# Side-chain swaps in a minibinder against a VapC family toxin

The starting design was a helical minibinder of 65 residues that lay with its third helix against the target, a VapC family ribonuclease toxin from a toxin–antitoxin system of an unclassified Microbacterium. Every verdict on binding here is a prediction, and the structures too were computed rather than measured.

Target sequence: MTQSVLLDVNVLLALSCDAHEHHERAHARFAHIDSWSTTPITELGLLRLMMTPAVMGRTVSASAARAQVKALRSADGWSWVADDVSPAEWGAGGYALRGRRQVTDLQLVNLAARHECVLATFDDGIRHGLRPKERAVVDVWD

Starting binder: MEKRLENLVKNAKNPEEIKMIEKLRKLLEKMKKVGKKSAKYYYYYFGFMFLIQLAEEEIEEYQKQ

Structure prediction before any mutation:
């Protein structure tokens, strides 16, 4: 069974926005992935970012943002990762939680661990709260 | 995808809309050239799917006026 790559919000945005600083890098890495996933957190995050004019450099309607999420889900190799981990039960990183900005990151890490995925992200900060053995769940794209 | 692009071509009237359609044609041509088995297919596909939705909203909104 091929291990799926759970794409963080910043990767989904980079794939979708041709003006994004990581657009080319995201696609270069995506090109080598056979199985990849989204989850409610990453899809909602993409939706919010695409509807933020400062992020996209233009106004994007809710309909256009939703259509992009649909287009992503229609691509070969996509699978759904259910958001089925409680923060009360985090196995990775919860003991080192320090700020509210880490909560979404840790939820994604724990979802990736539970669903036997690797979390792909451009944000190297995600690894800072993880023990060395836990960091294997995160693939920081550079 | 081809049918949606054909509908836009029928309704486009200004230079900005025509420019969007030219970009869409190039993306579709590149998708066809590389094929669905190519890793580059989705590079063009995600761009096409976003741009075509934007173009439809602009052109359909214009037609309602």
């Amino acid at each position: 069974m091929t291990q799926s790559v759970l794409l963080d919000v910043n990767v989904l945005l980079a794939l979708s926005c041709d003006a994004h600083e990581h657009h080319e890098r995201a696609h270069a890495r995506f090109a080598h992935i056979d199985s990849w996933s989204t989850t409610p957190i990453t899809e909602l995050g993409l939706l919010r970012l695409m509807m933020t004019p400062a992020v996209m450099g233009r106004t994007v309607s809710a309909s256009a943002a939703r259509a992009q999420v649909k287009a992503l889900r229609s691509a070969d190799g996509w699978s759904w990762v259910a958001d089925d981990v409680s923060p009360a039960e985090w196995g990775a990183g919860g003991y080192a939680l320090r700020g509210r900005r880490q909560v979404t990151d840790l939820q994604l890490v724990n979802l990736a661990a539970r669903h036997e995925c690797v979390l792909a992200t451009f944000d190297d900060g995600i690894r800072h709260g993880l023990r060395p053995k836990e960091r294997a769940v995160v693939d920081v794209w550079d | 995808m081809e049918k949606r692009l054909e509908n836009l071509v029928k309704n486009a009237k200004n230079p900005e809309e025509i420019k969007m359609i030219e970009k869409l044609r190039k993306l579709l041509e590149k998708m066809k050239k590389v094929g669905k088995k190519s890793a580059k297919y989705y590079y063009y596909y995600f761009g096409f799917m976003f741009l075509i939705q934007l173009a439809e909203e602009e052109i359909e909104e214009y037609q309602k006026q």

At one end of the binder's contact helix, Ala39, Tyr42, Tyr43 and Phe46 covered the target's surface around His27, Phe30 and Ala75. In the middle, Tyr45 and Met49 leaned on the target's Ala71, while Phe50 reached a largely hydrophobic patch around the target's Met50. Binder residues Gln53, Leu54 and Glu57 continued the interface along the target's stretch from Arg58 to Ala67.

All swaps were in the binder. Each mutant was built on, and compared with, the best design up to that point, which I call the template.

## Phe46Pro and Phe50Tyr

The first mutant changed two central rings. Phe46 had rested against the target's His27, Phe30, Leu72 and Ala75, and Phe50 against its Met50, Met56, Val60 and Gln68. On this prediction, the pair would make binding much weaker. No reliable complex emerged. Proline removes an aromatic ring and tends to disrupt a helix, while tyrosine brings a hydroxyl into greasy surroundings, so either could have been responsible.

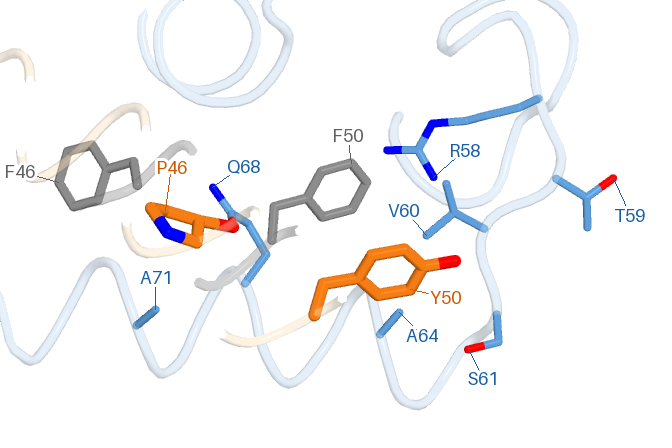
Phe46Pro and Phe50Tyr with target residues including Val60, Gln68 and Ala71; in the close-ups, old side chains are gray, new ones orange and target residues blue. Here and below, any dashes link polar atoms that lie close in one sampled model; the text goes by what most predictions agree on, which may be fewer bonds.

## Phe50Tyr and Glu60Lys

Here tyrosine at the methionine-lined site of Phe50 was combined with a charge reversal at Glu60, which had no lasting contact with the target. With both applied, the modelled association weakened sharply, and the binder found no dependable position. I suspected the tyrosine, since it altered an interface residue, but it was never tested alone.

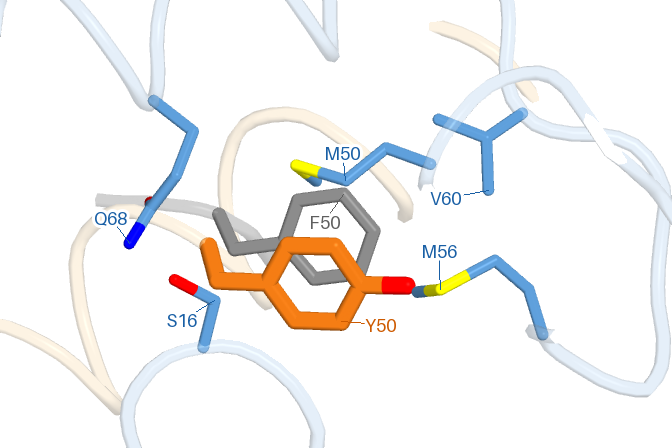
Phe50Tyr beside the target's Met50, Met56, Val60 and Gln68.

## Leu54Tyr

Leu54, toward the far end of the contact helix, had lain against the target's Arg58. The predicted effect of Leu54Tyr was much weaker binding. With no trustworthy pose to inspect, I could only infer that a long, rigid ring fitted poorly where a leucine had nestled against the arginine.

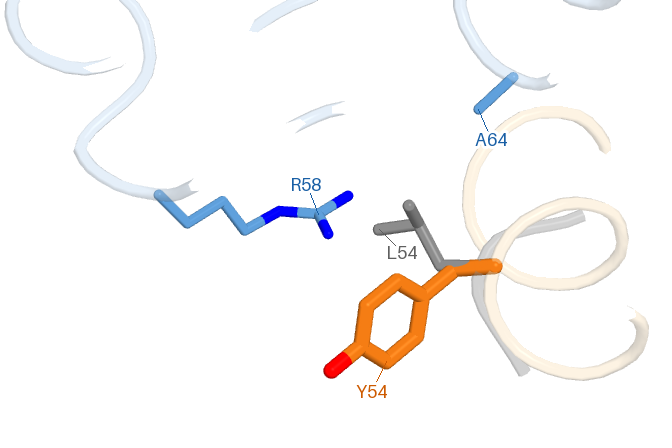
Leu54Tyr with the target's Arg58 and Ala64.

## Phe50Asn

This swap put a small amide in place of the ring touching the target's Met50, Met56, Val60 and Gln68. Given Phe50Asn, the mutant was expected to fall far short of the template in binding. Its placement was uncertain. Asparagine is costly to strip of water, and methionine and valine side chains probably offered little in return.

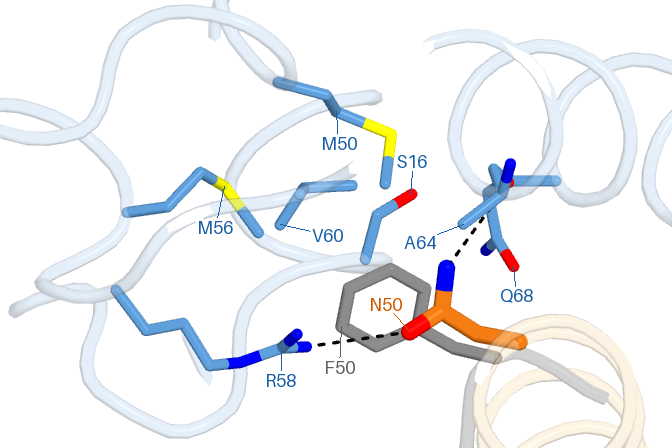
Phe50Asn among target residues including Met50, Met56, Val60 and Gln68.

## Tyr45Phe

Tyr45 had packed against the target's Ala71 and hydrogen-bonded to its Ser74. On this prediction, Tyr45Phe would make binding stronger, and the mutant became the template. The ring stayed on Ala71 while the bond to Ser74 disappeared. That bond may have been worth little in competition with water, although the contacts alone did not explain the gain.

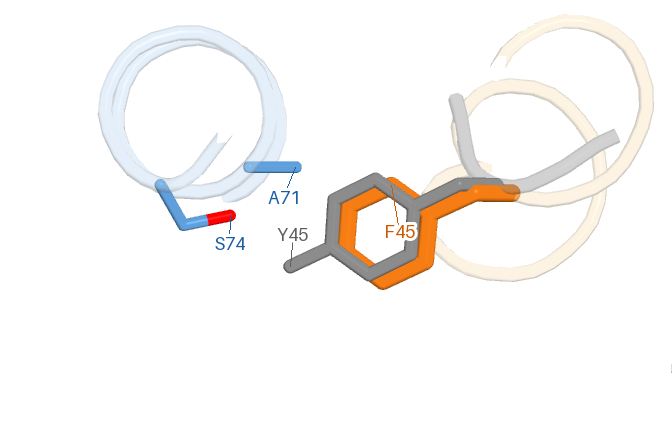
Tyr45Phe next to the target's Ala71 and Ser74.

## Tyr43Phe

The same chemical change was made at Tyr43, which lay on the target's His23, Glu24 and His27 and hydrogen-bonded to Glu24. When Tyr43Phe was applied, the predicted hold on the target weakened greatly, leaving no convincing complex. Only a hydroxyl had gone, which suggested that its bond to the charged Glu24 helped anchor the helix. Two tyrosines close in sequence had thus responded in opposite ways.

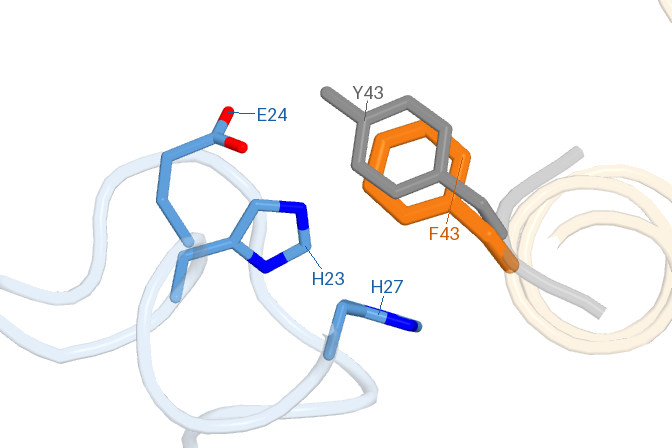
Tyr43Phe with the target's His23, Glu24 and His27.

## Lys36Arg and Phe50Asn

Lys36, in the loop before the contact helix, had only grazed the target's Asp76. Phe50 still occupied its hydrophobic patch, with its backbone hydrogen-bonded to the target's Gln68. The computed effect of Lys36Arg with Phe50Asn was far weaker binding, and no pose could be trusted. The asparagine had already done as much alone, and the arginine evidently did not compensate.

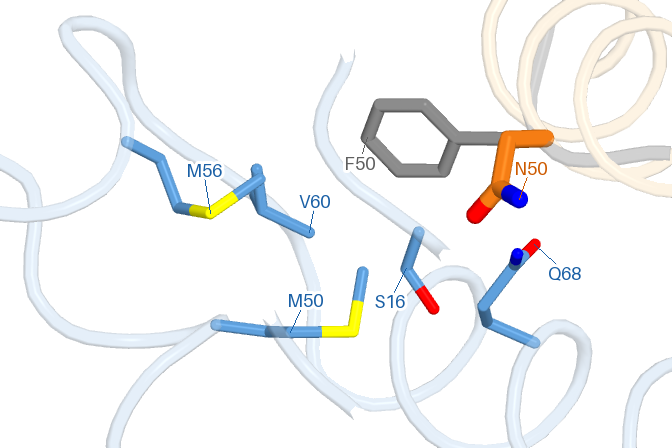
Phe50Asn, laid onto the earlier design's pose, near the target's Met50, Met56, Val60 and Gln68.

## Phe50Leu

This mutant placed a branched aliphatic side chain where the ring had met the target's Met50, Met56, Val60 and Gln68. Given Phe50Leu, it was expected to surpass the template in binding, and it was carried forward. Leu50 kept the packing on the target's Met50 and the backbone bond to Gln68. It gave up the other packing contacts, but the binder's Leu54 now reached Val60.

Set beside the tyrosine and asparagine mutants, this suggested a site suited to a nonpolar residue of moderate size. Less bulk may have let the neighbouring helical turn settle closer.

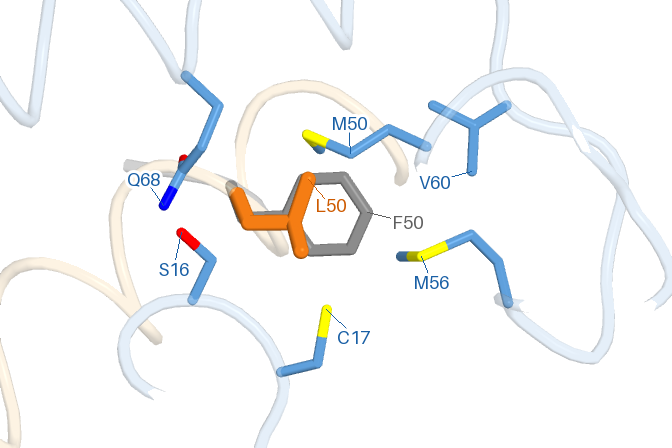
Phe50Leu with target residues including Met50, Met56, Val60 and Gln68.

## Leu27Lys and Gly47Ser

Leu27, on the binder's second helix, had made no steady contact with the target, and Gly47, on the third, had just brushed the target's Ser16. On this prediction, the two swaps would make binding stronger, and both entered the template. Lys27 formed a salt bridge with the target's Asp18, and Ser47 packed against the same aspartate. Engaging this acidic loop residue plausibly explained the gain, and serine also suits a helix better than glycine. Neither swap could be credited separately.

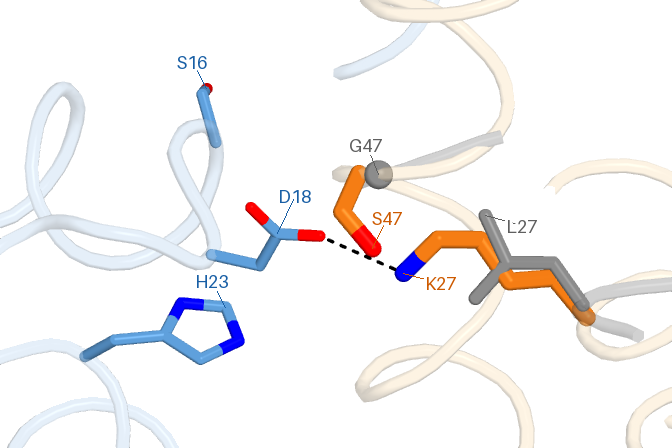
Leu27Lys and Gly47Ser around the target's Ser16, Asp18 and His23.

## Phe46Tyr

Phe46 now sat among the target's Leu15, Phe30, Leu72 and Ala75, with a backbone hydrogen bond to Gln68. With Phe46Tyr applied, binding was predicted to weaken severely. Tyr46 kept all the same partners, so the contacts did not account for the loss. My inference was that the hydroxyl had been pushed into a hydrophobic pocket without gaining a hydrogen bond of its own.

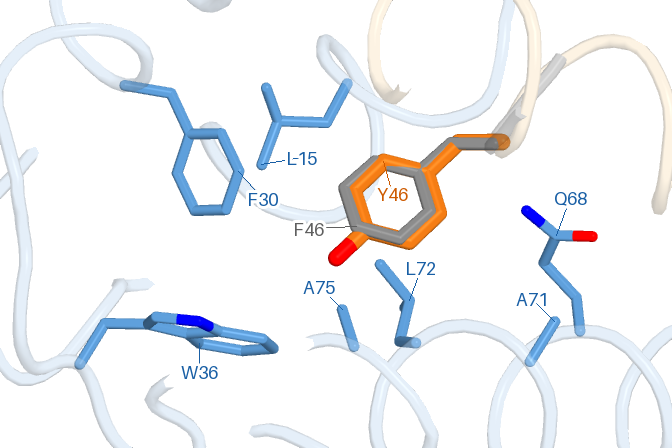
Phe46Tyr among target residues including Leu15, Phe30, Leu72 and Ala75.

## Phe45Leu and Leu54Asp

Phe45 had covered the target's Ala71, and Leu54 had lain across its Arg58 and Val60. The expected effect of the two swaps was much weaker binding, with no credible arrangement of the chains. An aspartate might seem a natural partner for arginine, but it removed the nonpolar surface facing Val60. The smaller side chain at position 45 could also have contributed.

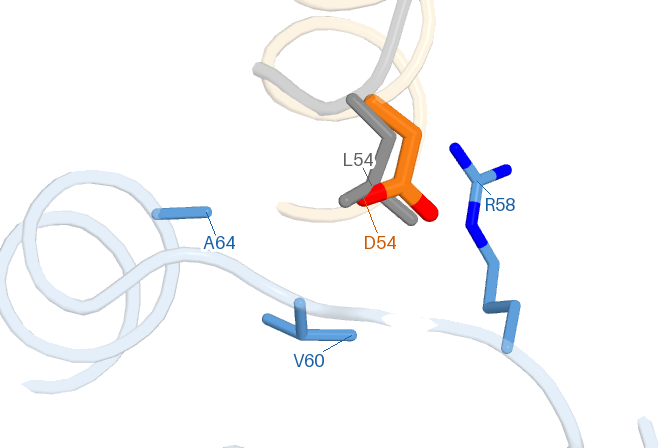
Leu54Asp, laid onto the earlier design's pose, with the target's Arg58, Val60 and Ala64.

## Tyr42Phe

Tyr42 had rested on the target's Phe30 and Ala75 and hydrogen-bonded to the backbone of Asp76. Given Tyr42Phe, the mutant was expected to fall short of the template in binding. Phe42 still touched Phe30 and Ala75 and also packed against Asp76, but the hydrogen bond was gone. The ring apparently preserved the seating, while the hydroxyl had added a useful tie to the target's main chain.

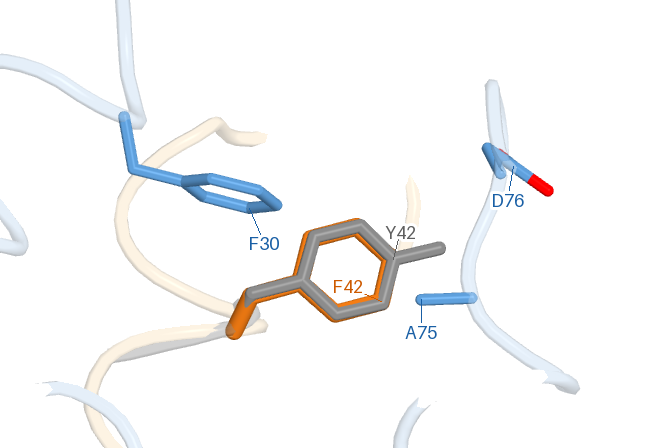
Tyr42Phe beside the target's Phe30, Ala75 and Asp76.

## Ala39Pro and Glu58Asp

Ala39, at the start of the contact helix, had touched the target's Ala31, and the binder's Glu58 had formed a salt bridge with the target's Arg58. On this prediction, the pair would make binding stronger, and it was kept in the template. Pro39 and Asp58 retained those same partners, so the contacts offered no explanation. Proline can steady the first turn of a helix, and a shorter acid has less freedom to lose on pairing, but neither swap was tried alone.

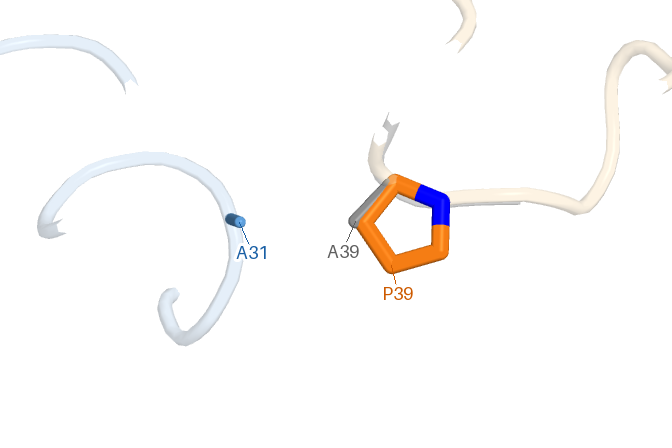
Ala39Pro against the target's Ala31.

## Tyr43Phe and Ala55Leu

Tyr43 still lay on the target's His23, Glu24 and His27, bonded to Glu24, whereas Ala55 had no regular partner on the target. When both swaps were applied, predicted binding weakened drastically and the pose became unreliable. The missing hydroxyl was probably enough, judging by the earlier single mutant, so little could be learned about Leu55.

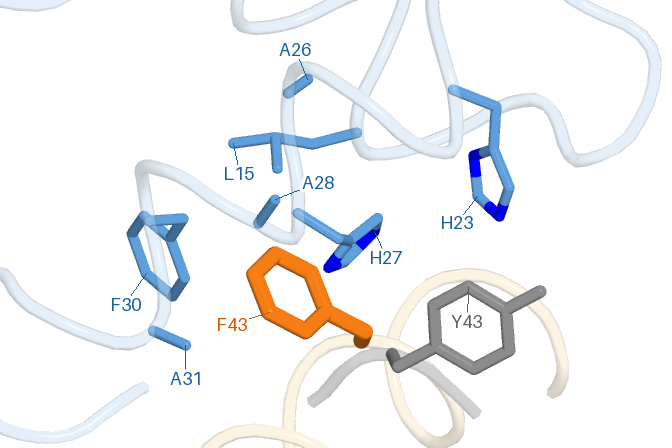
Tyr43Phe, laid onto the earlier design's pose, near target residues including His23, His27 and Phe30.

## Tyr43Phe

The swap was then made alone in the current template, again removing the hydroxyl that met the target's Glu24. Its predicted effect was far weaker binding, once more without a dependable complex. The gains made elsewhere had apparently not made this hydrogen bond dispensable.

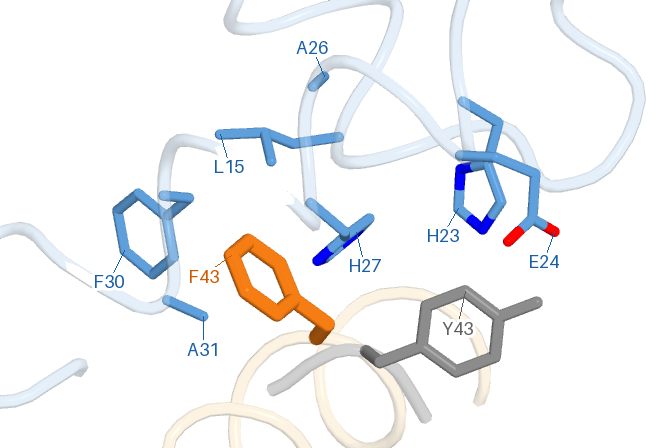
Tyr43Phe, laid onto the earlier design's pose, with target residues including His23, Glu24 and His27.

## Ser47Glu

Ser47 had been tucked against the target's Asp18. Given Ser47Glu, the mutant was expected to bind less well than the template. Glu47 packed on Asp18 and hydrogen-bonded to its backbone, but brought two negative charges close together. The salt bridge from the binder's Lys27 to Asp18 was lost, as was the packing of Leu50 on the target's Met50. Repulsion and added bulk probably cost more than the new bond returned.

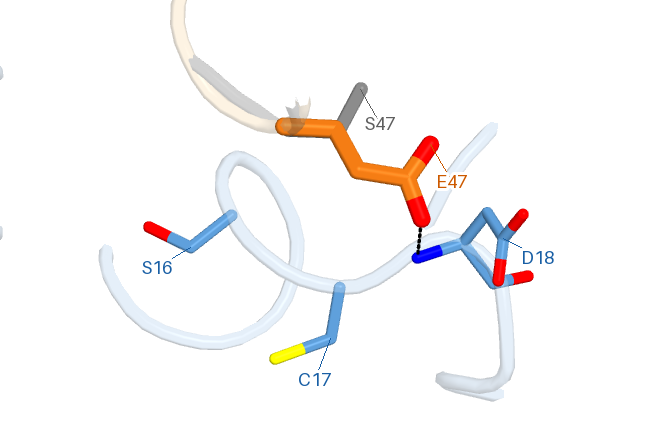
Ser47Glu beside the target's Ser16, Cys17 and Asp18.

## Leu28Met

Leu28, on the second helix, had made no persistent contact with the target. On this prediction, Leu28Met would leave binding about the same, and the template was retained. Met28 did not engage the target either, as one might expect of a conservative change away from the interface.

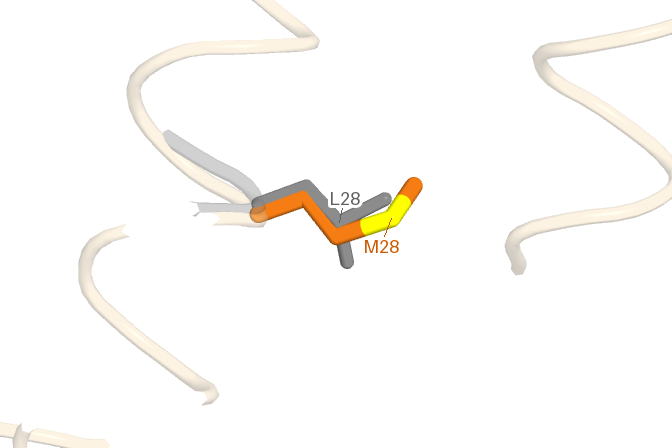
Leu28Met, with no target residue near enough to be drawn.

## What this target wants from a binder

The best design carried Leu27Lys, Ala39Pro, Tyr45Phe, Gly47Ser, Phe50Leu and Glu58Asp. It was predicted to bind far better than the starting design, and its interface was modelled with confidence.

Final binder: MEKRLENLVKNAKNPEEIKMIEKLRKKLEKMKKVGKKSPKYYYYFFSFMLLIQLAEEDIEEYQKQ

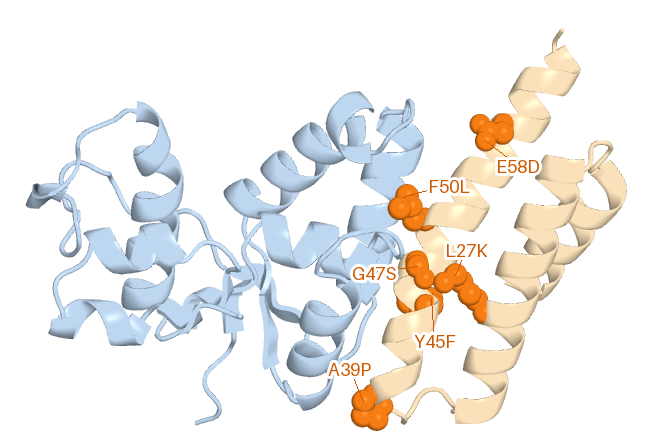
The whole final complex, with the target pale blue, the binder pale orange and the side chains that differ from the start as orange spheres.

The predictions favored a helix with a nonpolar centre: binder Phe46 in the pocket formed by the target's Leu15, Phe30, Leu72 and Ala75, Leu50 on its Met50, Leu54 across its Arg58 and Val60, and Phe45 on its Ala71. They favored tyrosine at binder position 43, bonded to the target's Glu24, and less strongly at 42, bonded to the backbone of Asp76. Binder Met49, Gln53 and Glu57 also held contacts but were never varied.

Around the edges, the preferred design matched the target's charges. Binder Lys23 and Lys27 paired with the target's Asp18, with a small, neutral Ser47 alongside, and binder Asp58 paired with the target's Arg58. Pro39 was accommodated at the start of the helix. The changes among these arrived in pairs, so their individual worth remained uncertain.

The predictions argued against removing the hydroxyls at binder positions 42 and 43, adding one at 46, or placing asparagine at 50, tyrosine at 54 or glutamate at 47. Proline at 46, tyrosine at 50, leucine at 45 and aspartate at 54 appeared only in double mutants that fared badly, which made them suspect without isolating their effects.